Scientist: Which surface of AbiGI, an abortive infection protein from Mobiluncus, does this minibinder cover?

The target sequence: MGNVLATGQGGVVTTAEVTEAGFRRESLGDLVNEGKLERYSRGIYTVVDEWPDEMVLLQRRYTRMVFSHETALYLHGLADTAPRRYTVTVPSGYNPRSLADQDLQVYRCNRKLYPLGLTTTVTPYGNGVAAYDRERSLCDLFRGQDVVTEQINFAMREYLDSPEKNLPKLTDYAAKLRVADRVDTYLRTVL

The starting binder: MKLSESEKLFLILKLNASLSKIAPELYESSGYFKHPNSKDKKNAREKIKNIQEFVSELAEIIRSQ

Colleague: The binder's first helix lies across a largely hydrophobic patch, including target L5, V13, F23, L31 and L37, and reaches the target loop around P124 and Y125. A binder loop meets target Y74 and L75, and the second helix adds a few contacts. All structures and binding outcomes here are computed, not measured.

Scientist: Each round is judged against the parent sequence, the best so far. What does the replacement E5D do?

Colleague: Predicted affinity holds steady, so the parent stays. Binder E5, early in the first helix, only grazes the target around F23 and S27, as does the shorter aspartate.

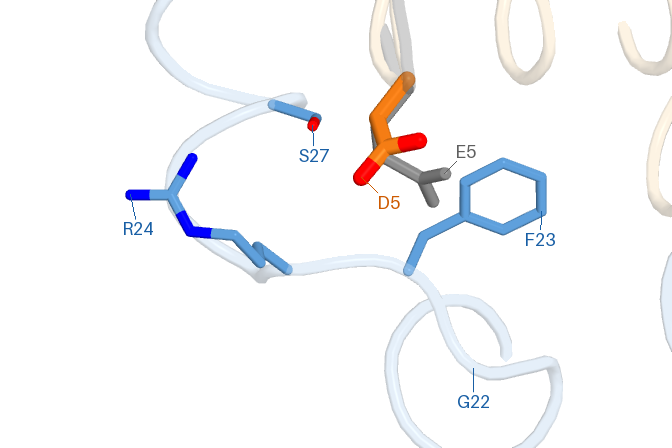
E5D beside target G22, F23, R24 and S27, with the old side chain gray, the new one orange and the target blue. Dashes in these pictures mark polar contacts in a single prediction; some don't hold up in repeat predictions, and the text doesn't count them.

Scientist: And E5R+L9K+N16T+K21R, all in the first helix?

Colleague: Predicted affinity falls sharply, and no reliable pose emerges. In the parent, L9 rests on target V18, F23 and L31, N16 hydrogen-bonds to the target backbone at L5 through T7, and K21 pairs with target E50. Burying lysine's charge at position 9 could be costly, but no replacement is tested separately.

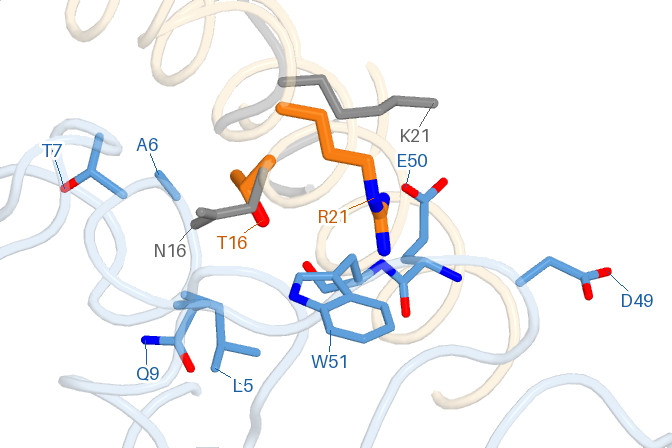
N16T and K21R overlaid on the parent's pose, near target L5, A6, T7, Q9 and E50.

Scientist: What about L13N alone?

Colleague: It badly underperforms in silico. Binder L13, midway along the first helix, nestles against target V13 and L37, while the variant has no dependable placement. Asparagine is similar in size but polar, so this pocket probably needs a hydrophobic occupant.

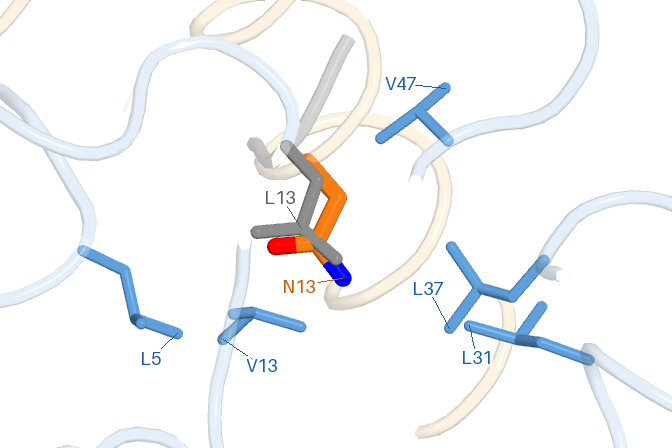
L13N overlaid on the parent's pose, among target L5, V13, L31, L37 and V47.

Scientist: How does P36I fare in the binder's loop?

Colleague: Predicted affinity falls. Proline touches target G77 and E158; isoleucine finds no lasting partner, and the binder shifts. Some contacts form, but binder I12 leaves target L5 and N16 loses its hydrogen bond to target A6. Proline's rigidity may hold the loop in place.

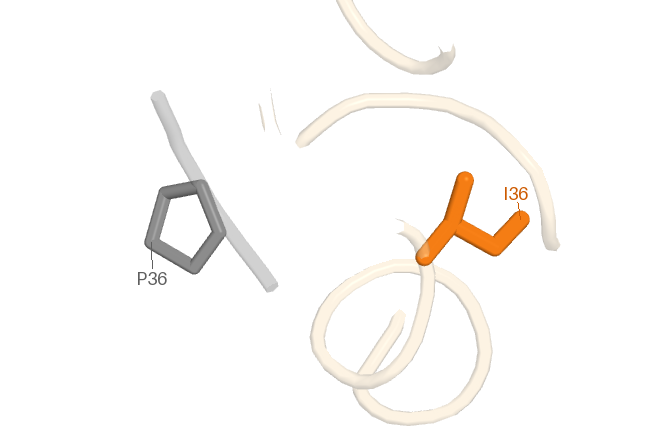
P36I with the old binder overlaid on the new pose, and no target residue near enough to draw.

Scientist: And R63L, near the end of the second helix?

Colleague: Predicted affinity is essentially unchanged, and R63 stays. Leucine keeps the contact with target F23 and adds V4. Elsewhere, binder E5 and N37 gain hydrogen bonds while I12 and N16 lose contacts, so the changes may cancel.

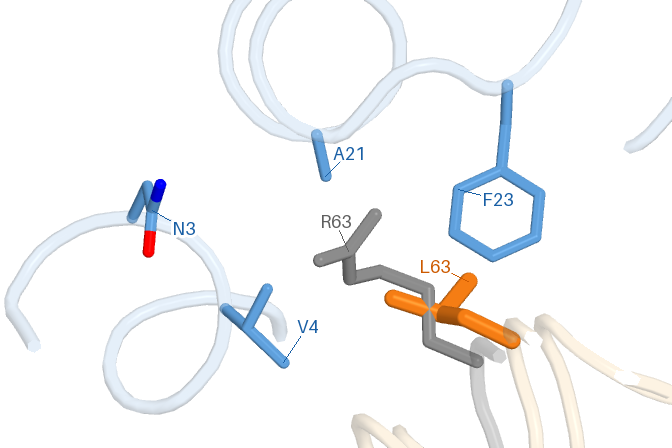
R63L near target N3, V4, A21 and F23.

Scientist: What comes of K8L+A23G+F33W+R63V?

Colleague: It underperforms heavily in silico, with no trustworthy pose. Binder K8 and R63 normally flank target F23, A23 touches target Y125, and the loop's F33 sits against target Y74, L75, T123 and P124. Glycine might loosen the first helix, though the cause cannot be isolated.

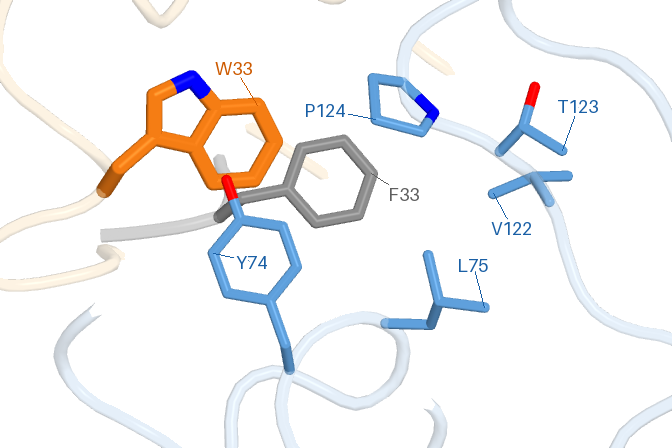
F33W overlaid on the parent's pose, beside target Y74, L75, V122, T123 and P124.

Scientist: Does F10Y change anything?

Colleague: Predicted affinity stays level, so it is not kept. Either ring on the first helix lies against target L31 and K36, and the hydroxyl gains no hydrogen bond. Binder P36 loses touch with target E158 at no apparent cost.

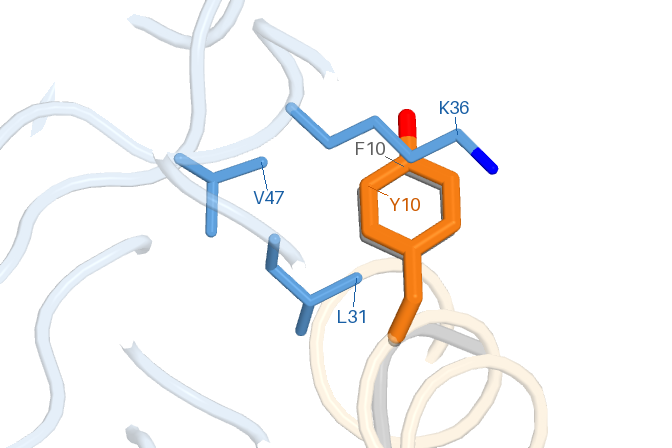
F10Y beside target L31, K36 and V47.

Scientist: How about I12R+L13F+S20R+Q52H?

Colleague: Predicted affinity falls steeply, and the pose becomes uncertain. The parent's I12 contacts target L5 and F23, and L13 fills the neighbouring pocket. Its S20 and second-helix Q52 hydrogen-bond to target N127 and G126, respectively. Charge and bulk on the hydrophobic face are plausible culprits, but remain untested separately.

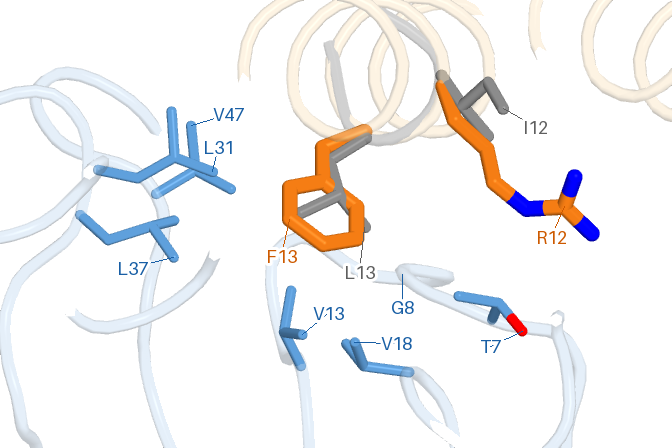
L13F and I12R near target T7, G8, V13, V18, L31, L37 and V47.

Scientist: What happens with P24H?

Colleague: It outperforms the parent in silico and takes its place. Late in the first helix, proline touches target Y125; histidine reaches both P124 and Y125, while binder A23 loses its Y125 contact. The broader packing may help, as may removing a proline, which cannot donate a helical hydrogen bond.

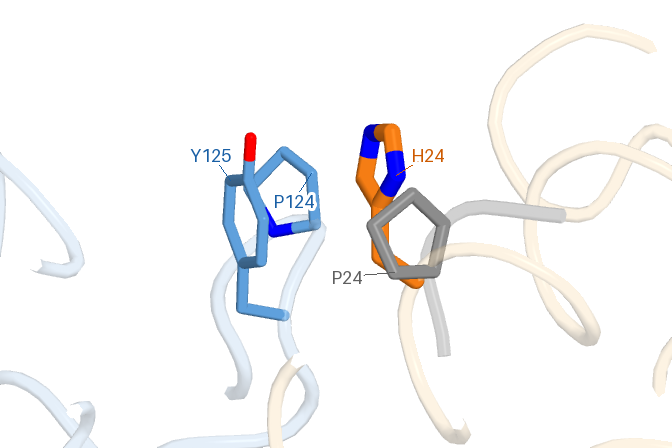
P24H beside target P124 and Y125.

Scientist: And E5Y+L13Y+N16F+Y27V on that parent?

Colleague: There is a large fall in predicted affinity, with no convincing pose. Phenylalanine cannot reproduce binder N16's side-chain hydrogen bonding to the target backbone, and tyrosine may crowd L13's pocket. Valine also removes the ring that binder Y27 lays on target V122, P124 and G126. Any of these could contribute.

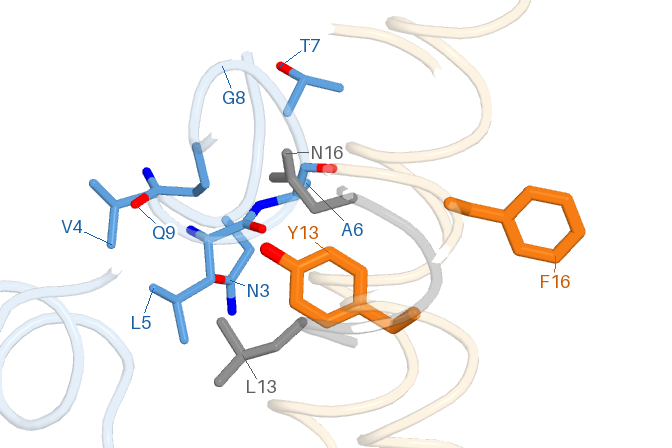
N16F and L13Y overlaid on the parent's pose, near target residues N3 through Q9.

Scientist: What does K14R do in the first helix?

Colleague: It ties with the parent in silico and is left behind. Lysine forms a salt bridge with target E50, whereas arginine makes no consistent contact. That bridge therefore seems dispensable.

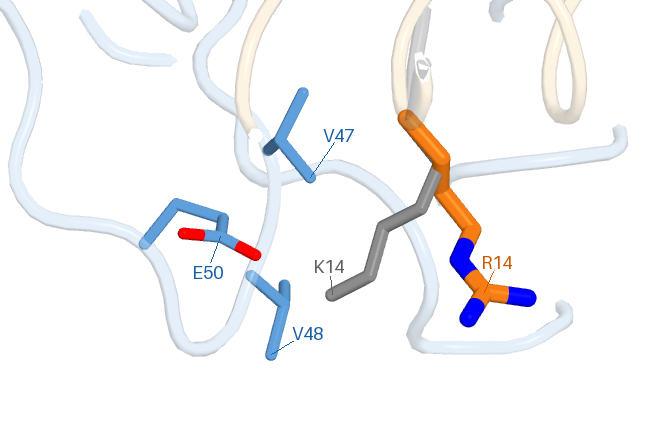
K14R near target V47, V48 and E50.

Scientist: And L19R, further along that helix?

Colleague: Predicted affinity rises, giving a new parent. Leucine leans on target T7; arginine instead hydrogen-bonds to target N127 and the G126 backbone. Binder S20 also gains a bond to the target Y125 backbone, amid some reshuffled packing. A long hydrogen-bond donor appears to suit this loop's exposed polar groups.

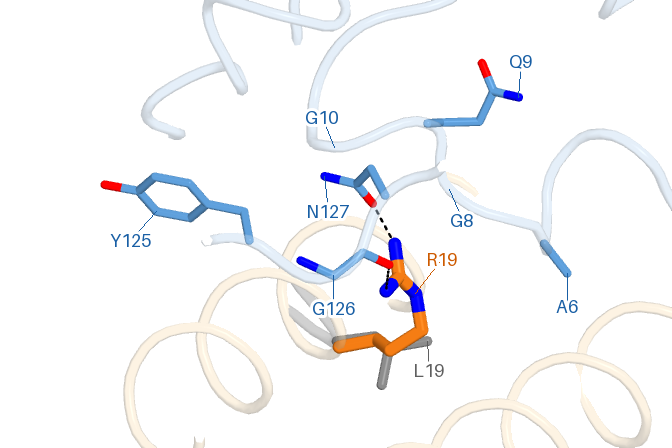
L19R near target G8, Q9, G10, Y125, G126 and N127.

Scientist: How does S20A compare?

Colleague: Predicted affinity barely moves, so serine remains. Alanine gives up the hydrogen bonds to target Y125 and N127 and merely brushes the loop. Binder R19 picks up the Y125 backbone, which may compensate.

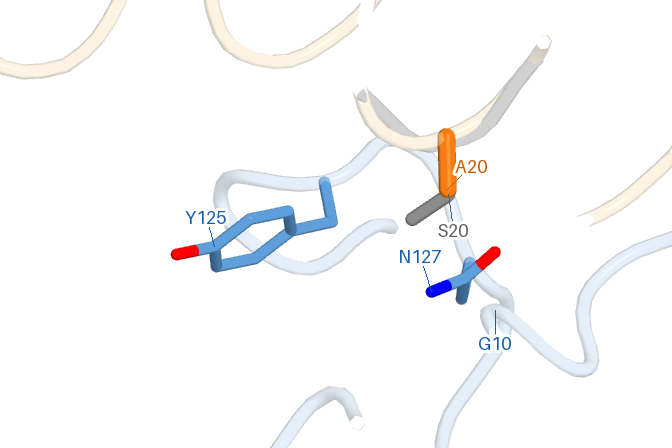
S20A beside target G10, Y125 and N127.

Scientist: What about F10Y on this parent?

Colleague: It is a draw in silico, and F10 stays. Tyrosine covers target L31 and K36 just as phenylalanine does.

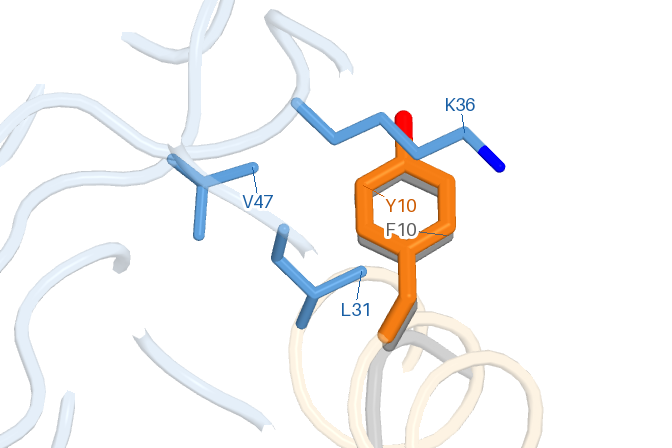
F10Y near target L31, K36 and V47.

Scientist: What is the result of N16Q+A17I+A23T+A59I?

Colleague: Predicted affinity rises, and the whole set enters the parent. Binder Q16 keeps asparagine's hydrogen bond to the target L5 backbone, adds one to T7, and trades packing on A6 for L5, G8 and Q9. At binder position 17, alanine touches only target E50, while isoleucine also reaches G11 and V47.

Where alanines scarcely met the target, binder T23 now rests on target Y125 and G126, and second-helix I59 on target V4. Binder L13 gains target G8 and V47, though a few contacts elsewhere disappear. Larger side chains probably fill gaps, but the credit belongs to the set.

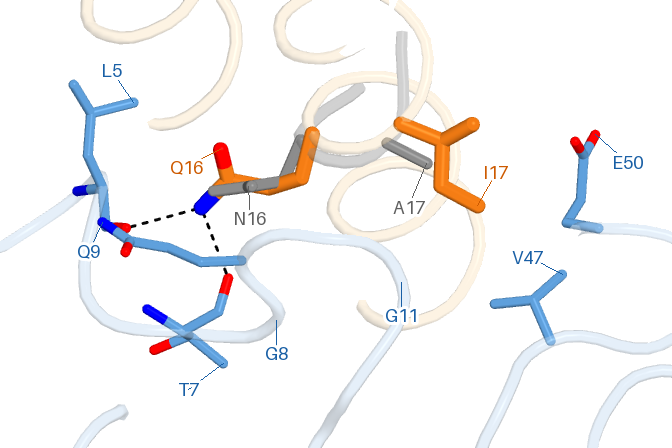
N16Q and A17I among target L5, T7, G8, Q9, G11, V47 and E50.

Scientist: And R19M+F33W+S56Y+R63Y?

Colleague: That underperforms in silico. Methionine loses binder R19's hydrogen bonds to target G126 and N127, a plausible but unisolated cause. Binder W33 keeps phenylalanine's partners. On the second helix, Y56 reaches target A6, and Y63 keeps arginine's hold on target A21 while adding F23. Meanwhile, binder L13 loses target V47, and Q16 and Q52 stop packing against target L5.

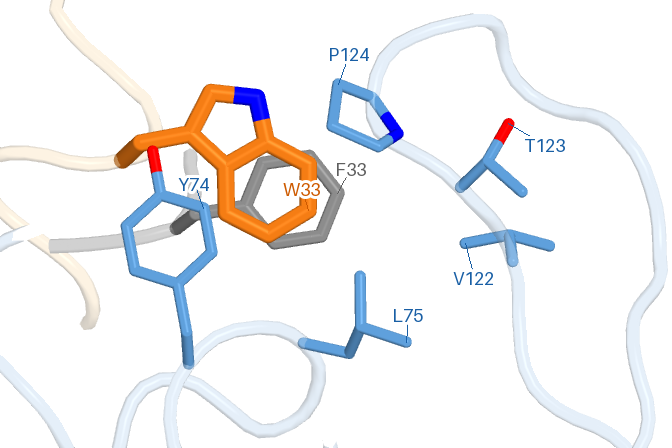
F33W beside target Y74, L75, V122, T123 and P124.

Scientist: What does H24S bring?

Colleague: No real change in predicted affinity, so histidine stays. Serine keeps target Y125 but loses P124, while binder R19 and S20 gain contacts. Those may compensate, or the earlier gain at position 24 may owe more to removing proline than to adding a ring.

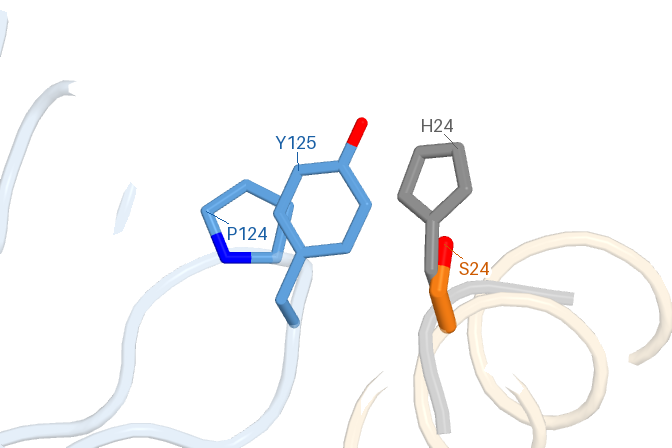
H24S beside target P124 and Y125.

Scientist: And F10Y in this setting?

Colleague: Once more it matches the parent in silico and is not adopted. The ring still meets target L31 and K36. Binder E5 gains target R24, and P36 loses target G77, with no net effect.

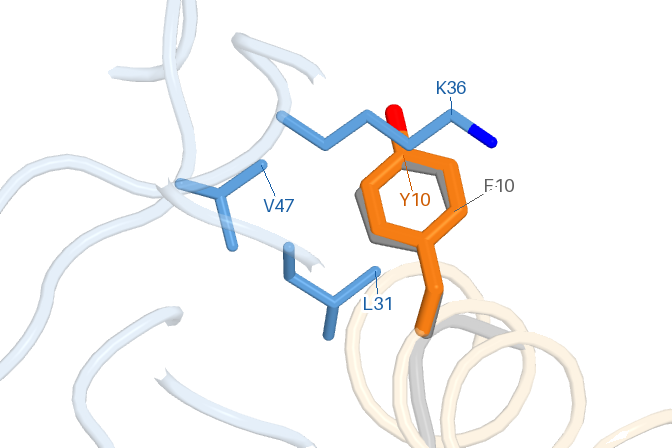
F10Y with target L31, K36 and V47.

Scientist: Which design comes out best overall?

Colleague: The one carrying N16Q+A17I+L19R+A23T+P24H+A59I. It far outperforms the start in silico, and its interface is predicted with confidence.

Its sequence: MKLSESEKLFLILKLQISRSKITHELYESSGYFKHPNSKDKKNAREKIKNIQEFVSELIEIIRSQ

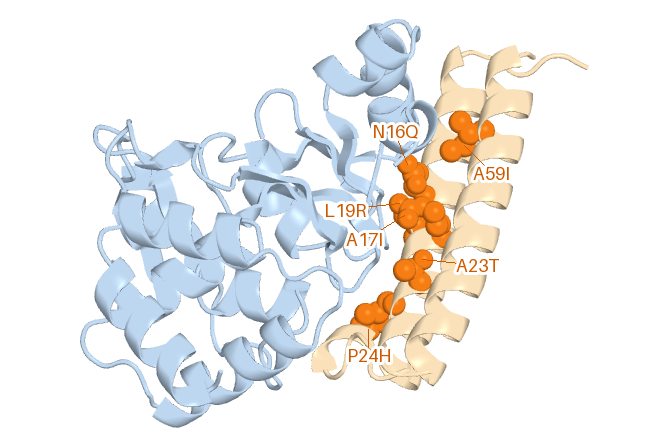
The whole final complex, with the target pale blue, the binder pale orange and side chains that differ from the start as orange spheres.

Scientist: So what does this target want from a binder?

Colleague: The predictions favor a hydrophobic first-helix face, with binder L9, F10, I12 and L13 covering target V13, F23, L31 and L37. Leucine at 13 has the most direct support. They also favor a long donor, R19, for target G126 and N127, and histidine over proline at 24, where serine later does as well. As a group, they favor Q16 for backbone hydrogen bonds, with I17, T23 and I59 filling space. The binder's loop keeps an aromatic at 33, against target Y74 and L75, and proline at 36.

Binder positions 5, 10, 14, 20 and 63 tolerate the single replacements tried. The predictions argue against a polar residue at 13 and against swapping P36 for isoleucine. Less certainly, because the evidence comes from combinations, they discourage charges at 9 or 12 and bulky rings at 13 or 16.